How does a small protein grip a surface where greasy side chains lie among lysines, beside a strand whose backbone needs hydrogen-bond partners? That is the problem posed by this site on large ribosomal subunit protein eL18 from a Candidatus Bathyarchaeota archaeon.

Target sequence: MRRTGPTNIYTRKLIDLLKKKYRKCGAKIWKITADLLEYPRRKRIEVNVGKISRIYDNLKIKPKILVVPGVVLGHGDIKNPVIVAALKFTKKAKEKIESSGGRCLSLYDAVEINPDGSNTIILR

Starting minibinder, 63 residues: HHLSPKELLEKTAADYFSNLMMALKDPDIIINYAIPKKTREYMKKKYSDYVDDILENFPEENQ

Predicted starting complex, target first:
Amino acid sequence: MRRTGPTNIYTRKLIDLLKKKYRKCGAKIWKITADLLEYPRRKRIEVNVGKISRIYDNLKIKPKILVVPGVVLGHGDIKNPVIVAALKFTKKAKEKIESSGGRCLSLYDAVEINPDGSNTIILR
Amino acid sequence: HHLSPKELLEKTAADYFSNLMMALKDPDIIINYAIPKKTREYMKKKYSDYVDDILENFPEENQ
């Protein structure tokens, strides 16, 4: 069956890298991330900063990196410094995350920093 | 000021359990925590009805 997910070459290369990392290191979180990125554009995951903030605040054990396998949108407020990794950030989302002392990482950066995927959550 | 080793184990286990239950109830959240072996065994004993399936999907720290 032909791959019917994203047509963007950069996203496809990222997916291949994530699956390779899973094969080399056994990091299931990166395979799950890759599978969610294979969603077609109409089903692409989009998460607002407000949801990120709410989920982060309710977690008793905070993740090292919070992964969104899609786009982070700028609706809502975020007060804590959260390290977020995503496929894309809107300008507003990036401004809000960085203004609260957090960081906006590419998924390439997230894998480089945390190749075993430990202490990571995926939020969709 | 400082928790005893037993109190720290109990608190840590409760905190992991809280996060795991949150993820269990919300399919939008997927958690990948490396749970220390002592904590994992305590959680299996204390919360066994709720965590067995979840803990099978988390890596163990062999220490």

All structures and binding effects here are computed, and none is measured. Each variant is compared with the baseline, the best design so far, and every swap is in the binder.

What does Thr12→Ser do in the first helix, where the threonine only grazes target Ile61?

Result: The swap is predicted to be harmless, and the baseline stays. Serine makes no lasting target contact, so the original touch probably contributes little.

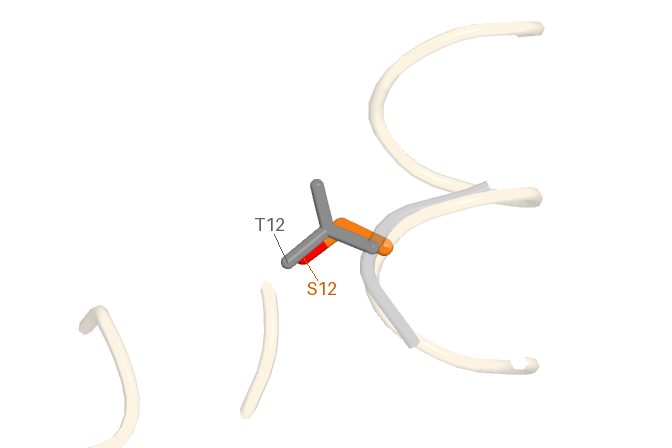
Thr12→Ser, with the old side chain gray and the new one orange; target residues, blue in close-ups, are too distant to appear here. Only one of the repeated predictions is pictured each time, with dashes for its possible hydrogen bonds; the text goes by what most predictions agree on, which may be fewer bonds.

Binder Asn19, in the same helix, rests against target Leu59 and Lys60 and hydrogen-bonds to the backbone of Lys60 and Ile61. How does Asn19→Arg fare?

Result: Predicted binding is greatly reduced, and the swap is dropped. The binder can no longer be placed reliably. Arginine is probably too long to reproduce the short amide's backbone bonds.

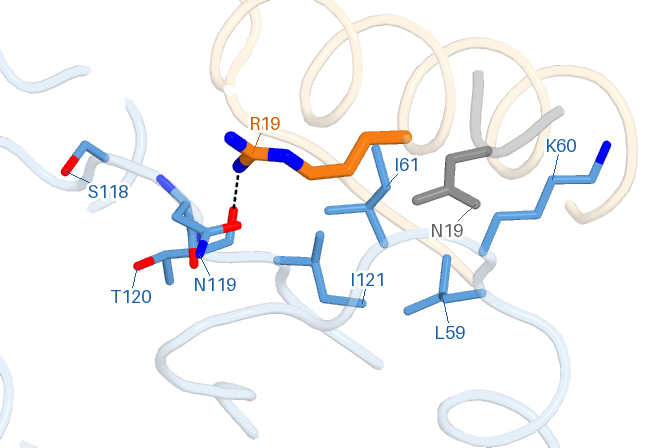
Asn19→Arg, with target residues including Leu59, Lys60 and Ile61.

Binder Asp15 lies against target Lys60 and Ile61. Binder Tyr33, in a loop, touches target Ile61, Pro63, Asn119 and Ile121 and hydrogen-bonds to the Ile61 backbone. What follows from Asp15→Ser + Tyr33→Phe?

Result: Predicted binding is essentially unchanged, and neither swap is kept. Ser15 touches only Ile61, while Phe33 loses the hydrogen bond, retains the packing and adds target Lys62. The swaps could each be neutral or could offset one another.

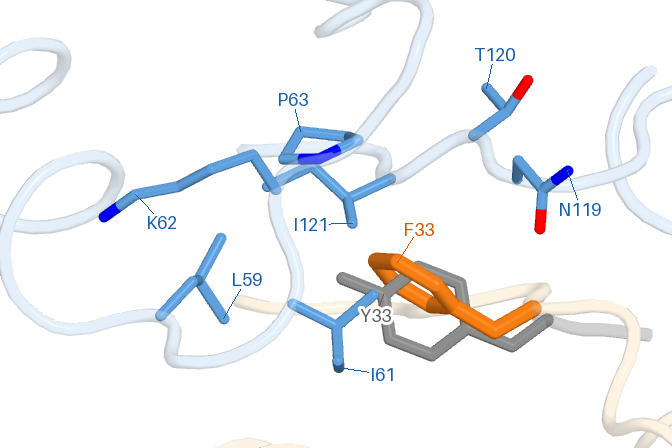
Tyr33→Phe, with target residues including Ile61, Lys62, Pro63 and Ile121.

What about Asn19→Trp + Ile30→Tyr? The asparagine bonds to the target's loop backbone, while Ile30, in the binder's strand, touches target Ile32 and Ile122 and pairs with the latter's backbone.

Result: This variant is a far poorer predicted binder and is set aside. No dependable bound arrangement emerges. Either large ring might crowd the interface, but their effects cannot be separated.

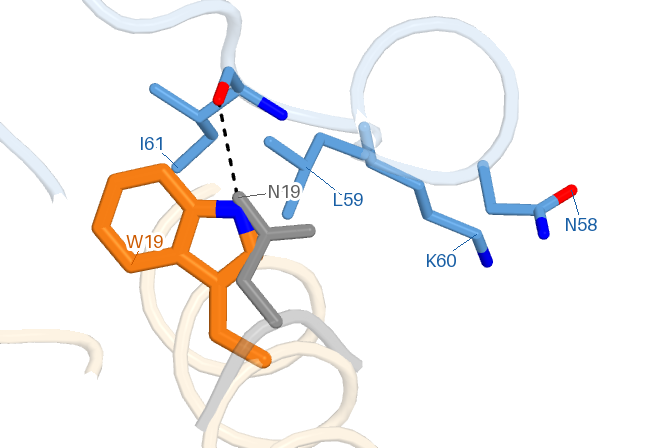
Asn19→Trp beside target Asn58, Leu59, Lys60 and Ile61.

What happens with Asn19→Phe alone, replacing the amide that bonds to target Lys60 and Ile61?

Result: The swap is expected to reduce affinity sharply, so Asn19 stays. The binder's placement becomes uncertain. A phenyl ring cannot make the amide's hydrogen bonds, and its bulk may also fit poorly.

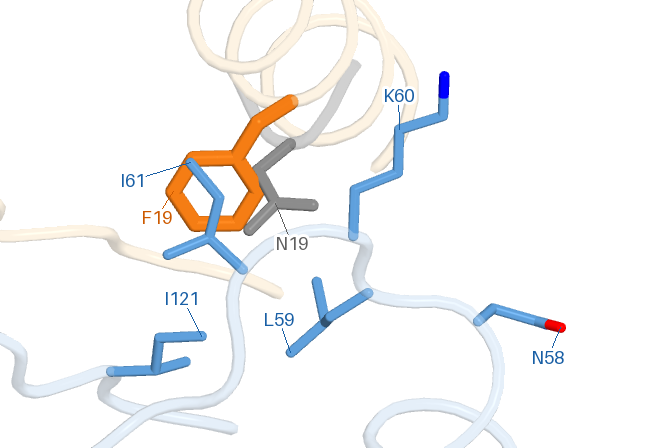
Asn19→Phe with target Asn58, Leu59, Lys60, Ile61 and Ile121.

In the binder's strand, Ile31 leans on target Ile121. What is the effect of Ile31→Val?

Result: Predicted binding is about the same, and the baseline holds. Valine still reaches Ile121, although binder Ile30 loses its packing against target Ile122. A smaller branched hydrophobe appears sufficient here.

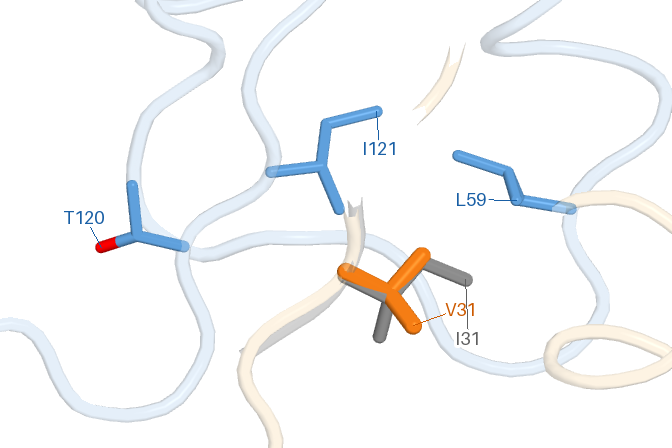
Ile31→Val near target Leu59, Thr120 and Ile121.

Binder Thr12 brushes target Ile61, and binder Ile29, in the strand, sits against Ile55 in a target helix. How does Thr12→Phe + Ile29→Asp compare?

Result: The pair is predicted to be very harmful and is discarded. There is no trustworthy complex to inspect. Placing a carboxylate against hydrophobic Ile55 is a plausible cause, though the new ring could also contribute.

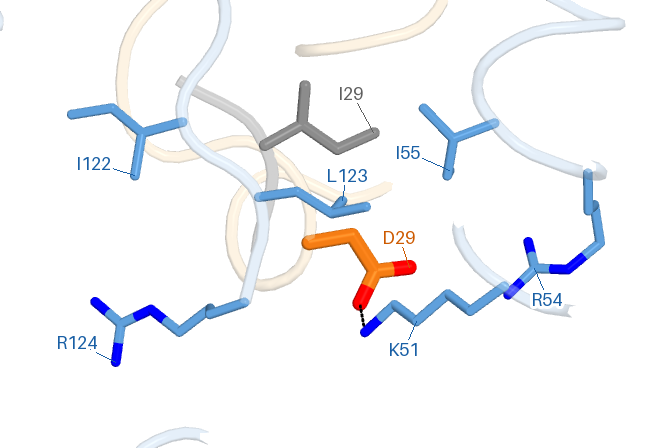
Ile29→Asp, with target residues including Lys51, Arg54, Ile55 and Leu123.

Does Ser18→Ala matter, given that this first-helix serine only skims target Lys60?

Result: Predicted affinity hardly moves, and serine is retained. Alanine makes the same glancing contact, suggesting that the hydroxyl adds little.

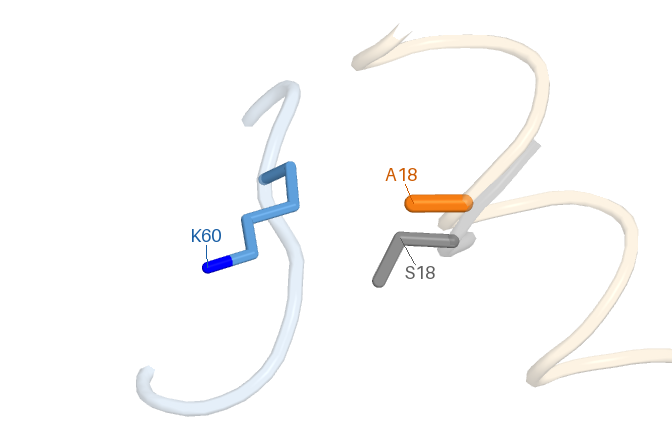
Ser18→Ala beside target Lys60.

What comes of Asp15→Glu, where the first helix meets target Lys60 and Ile61?

Result: Predicted binding is greatly improved, and this variant becomes the baseline. Glu15 touches the same residues, so the contacts alone do not explain the gain. Its extra methylene may let it fit better along the positively charged lysine, and glutamate generally suits a helix better than aspartate does.

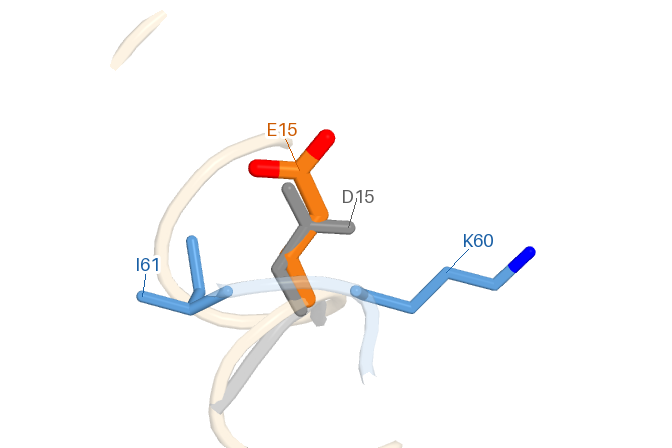
Asp15→Glu with target Lys60 and Ile61.

Binder Tyr33 now touches target Ile61, Pro63 and Ile121 and still bonds to the Ile61 backbone. Leu55, in the binder's third helix, has no regular target partner. What does Tyr33→Phe + Leu55→Asp do?

Result: The pair is expected to enhance affinity, and both swaps join Glu15 in the baseline. Phe33 gives up the hydrogen bond but adds target Lys62 and Asn119, and the backbone bond from binder Ala34 moves from target Asn119 to Ser118. Asp55 forms no persistent contact. The ring may settle better without its hydroxyl, or the added negative charge may suit this lysine-rich site; neither swap can take sole credit.

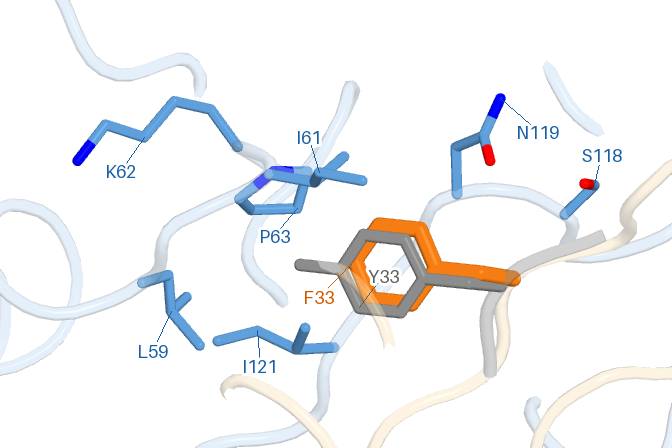
Tyr33→Phe, with target residues including Ile61, Lys62, Pro63, Ser118 and Asn119.

Asn32, in the binder's strand, touches target Ile29 and bonds to the backbone of target Gly117, Asn119 and Thr120. Neighboring Phe33 nestles among target Ile61, Lys62, Pro63, Asn119 and Ile121. How does Asn32→Asp + Phe33→Ser turn out?

Result: It is a much poorer predicted binder and is not kept. The old contacts give way to Asp32 touching target Lys28 and Ser33 bonding to the Thr120 backbone. Binder Ala34 and Glu56 also lose backbone bonds to target Ser118 and Lys28, respectively. Losing the ring, the amide or both probably unseats this segment.

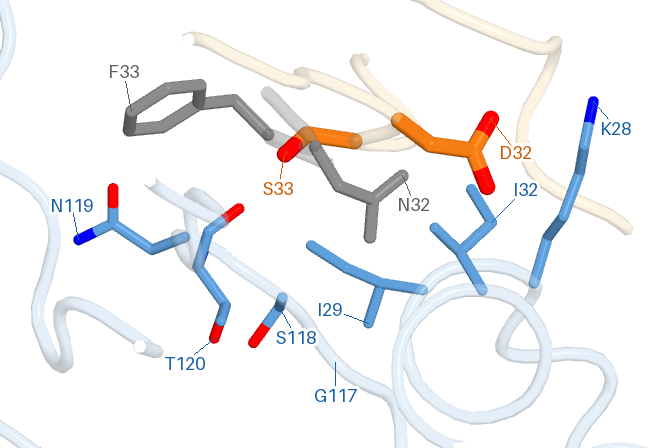
Asn32→Asp + Phe33→Ser, with target residues including Lys28, Gly117, Asn119 and Thr120.

Lys45, in the binder's second helix, makes no sustained target contact. What does reversing its charge with Lys45→Glu do?

Result: The reversal is predicted to be harmless, but is not adopted. Glutamate does not engage the target either, which probably explains the indifference.

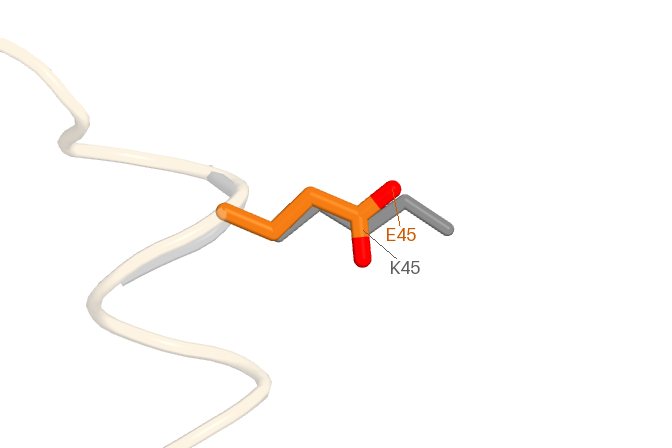
Lys45→Glu, with no target residue near enough to show.

What is the outcome of Asn19→Gln + Phe33→Tyr? The asparagine touches target Leu59 and bonds to the backbone of Lys60 and Ile61, while the ring lies between the target's Ile61 loop and Ile121 strand.

Result: Predicted binding is strongly reduced, and the baseline stands. Gln19 keeps the backbone bonds and adds packing against Ile61, but binder Glu15 loses target Lys60. Tyr33 bonds to the Ile61 backbone while losing target Lys62 and Pro63. The longer amide may displace the helix, although tyrosine could share the blame.

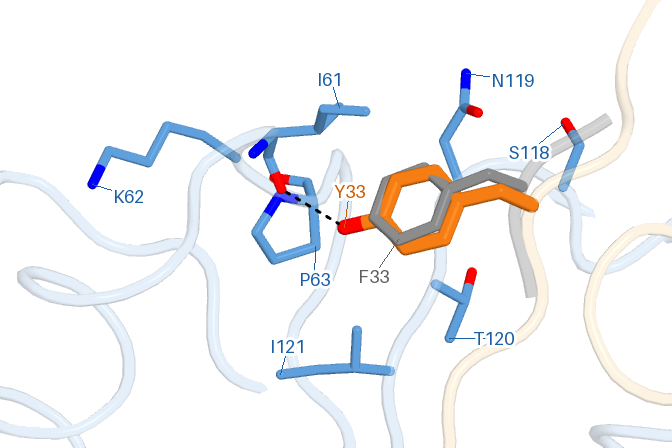
Phe33→Tyr, with target residues including Ile61, Lys62, Pro63 and Thr120.

Ala13, in the binder's first helix, has no stable target contact, whereas Phe33 meets target Ile61, Lys62, Pro63, Asn119 and Ile121. Where does Ala13→Gly + Phe33→Tyr lead?

Result: The combination is predicted to be harmful and is dropped. Gly13 gains no contact, and Tyr33 bonds to the Ile61 backbone but loses Lys62. Glycine may loosen the helix, and the hydroxyl may shift the ring; either could account for the decline.

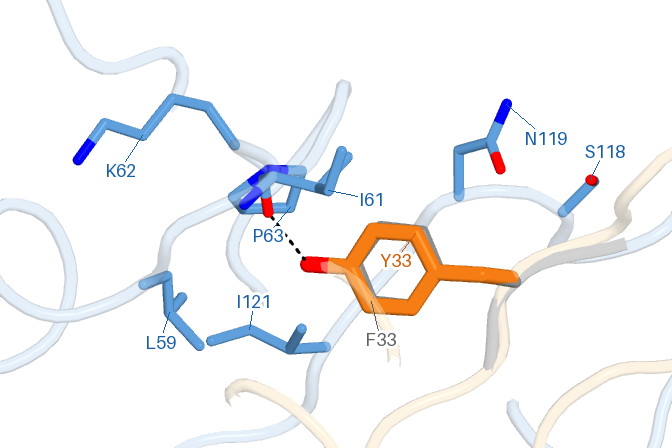
Phe33→Tyr, with target residues including Leu59, Ile61, Lys62 and Ile121.

In a binder loop, Asp28 forms a salt bridge with target Lys51, and it both touches target Arg124 and pairs with its backbone. What does Asp28→Tyr change?

Result: The swap is expected to reduce affinity, so aspartate remains. Tyrosine preserves the Arg124 interactions but loses the salt bridge, pointing to the missing charge pair as the likely cost.

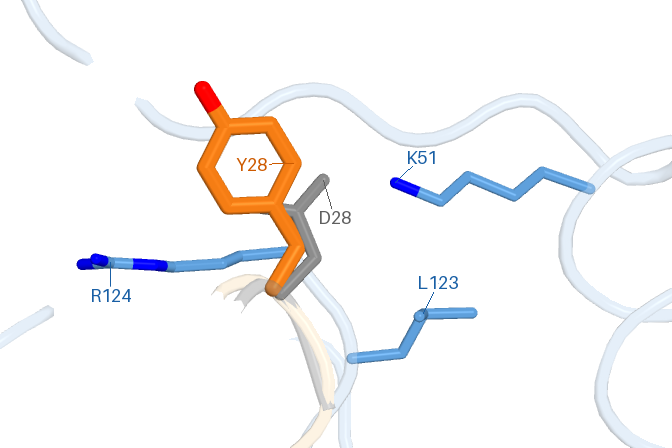
Asp28→Tyr with target Lys51, Leu123 and Arg124.

How does the binder respond to Lys38→Glu, at a second-helix position with no consistent target contact?

Result: Predicted binding is effectively unchanged, and the swap is left out. Glu38 finds no target partner either. As at binder position 45, extra negative charge alone seems to offer little.

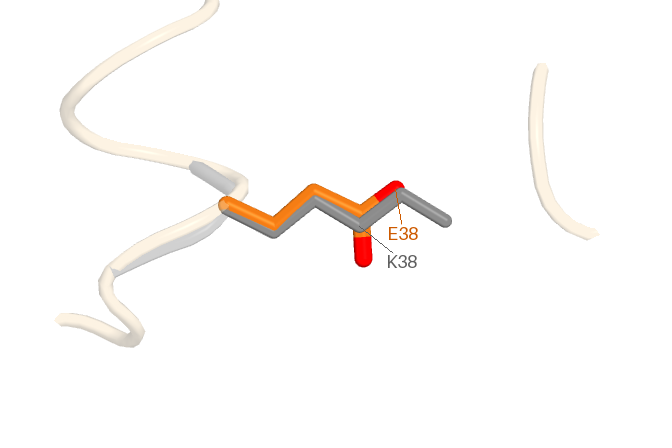
Lys38→Glu, with no target residue within drawing range.

The best design overall carries Asp15→Glu + Tyr33→Phe + Leu55→Asp. It is a far better predicted binder than the start, and its interface is modelled with confidence.

Final sequence: HHLSPKELLEKTAAEYFSNLMMALKDPDIIINFAIPKKTREYMKKKYSDYVDDIDENFPEENQ

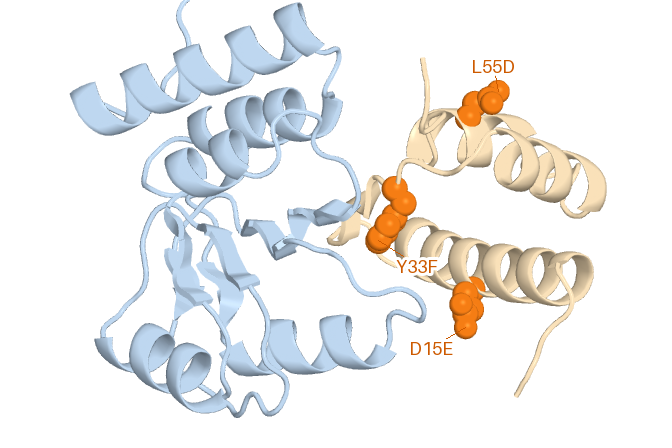
The final complex, with the target pale blue, the binder pale orange and side chains that differ from the start as orange spheres.

The predictions favor a binder that holds this target with both a helix and a short strand. On the helix, they favor glutamate at position 15 against target Lys60 and Ile61, the only gain traced to a single swap, and asparagine at 19 to bond to that loop's backbone. Binder Tyr16 and Met22 add packing, though neither is varied.

Along the strand, binder residues 30 and 32 pair with the target's backbone. The favored design has isoleucines at 29 and 30 and asparagine at 32, each tested only alongside another swap, while 31 accepts isoleucine or valine. On either side, the predictions favor aspartate at 28 for target Lys51 and an aromatic ring at 33, with phenylalanine tentatively ahead of tyrosine.

They argue against larger side chains at 19 and against giving up the salt bridge at 28. Paired swaps also cast doubt on a charge at 29 or 32, a small polar residue at 33 and glycine in the first helix. Trimming binder positions 12 and 18, or reversing the charges at 38 and 45, makes little predicted difference.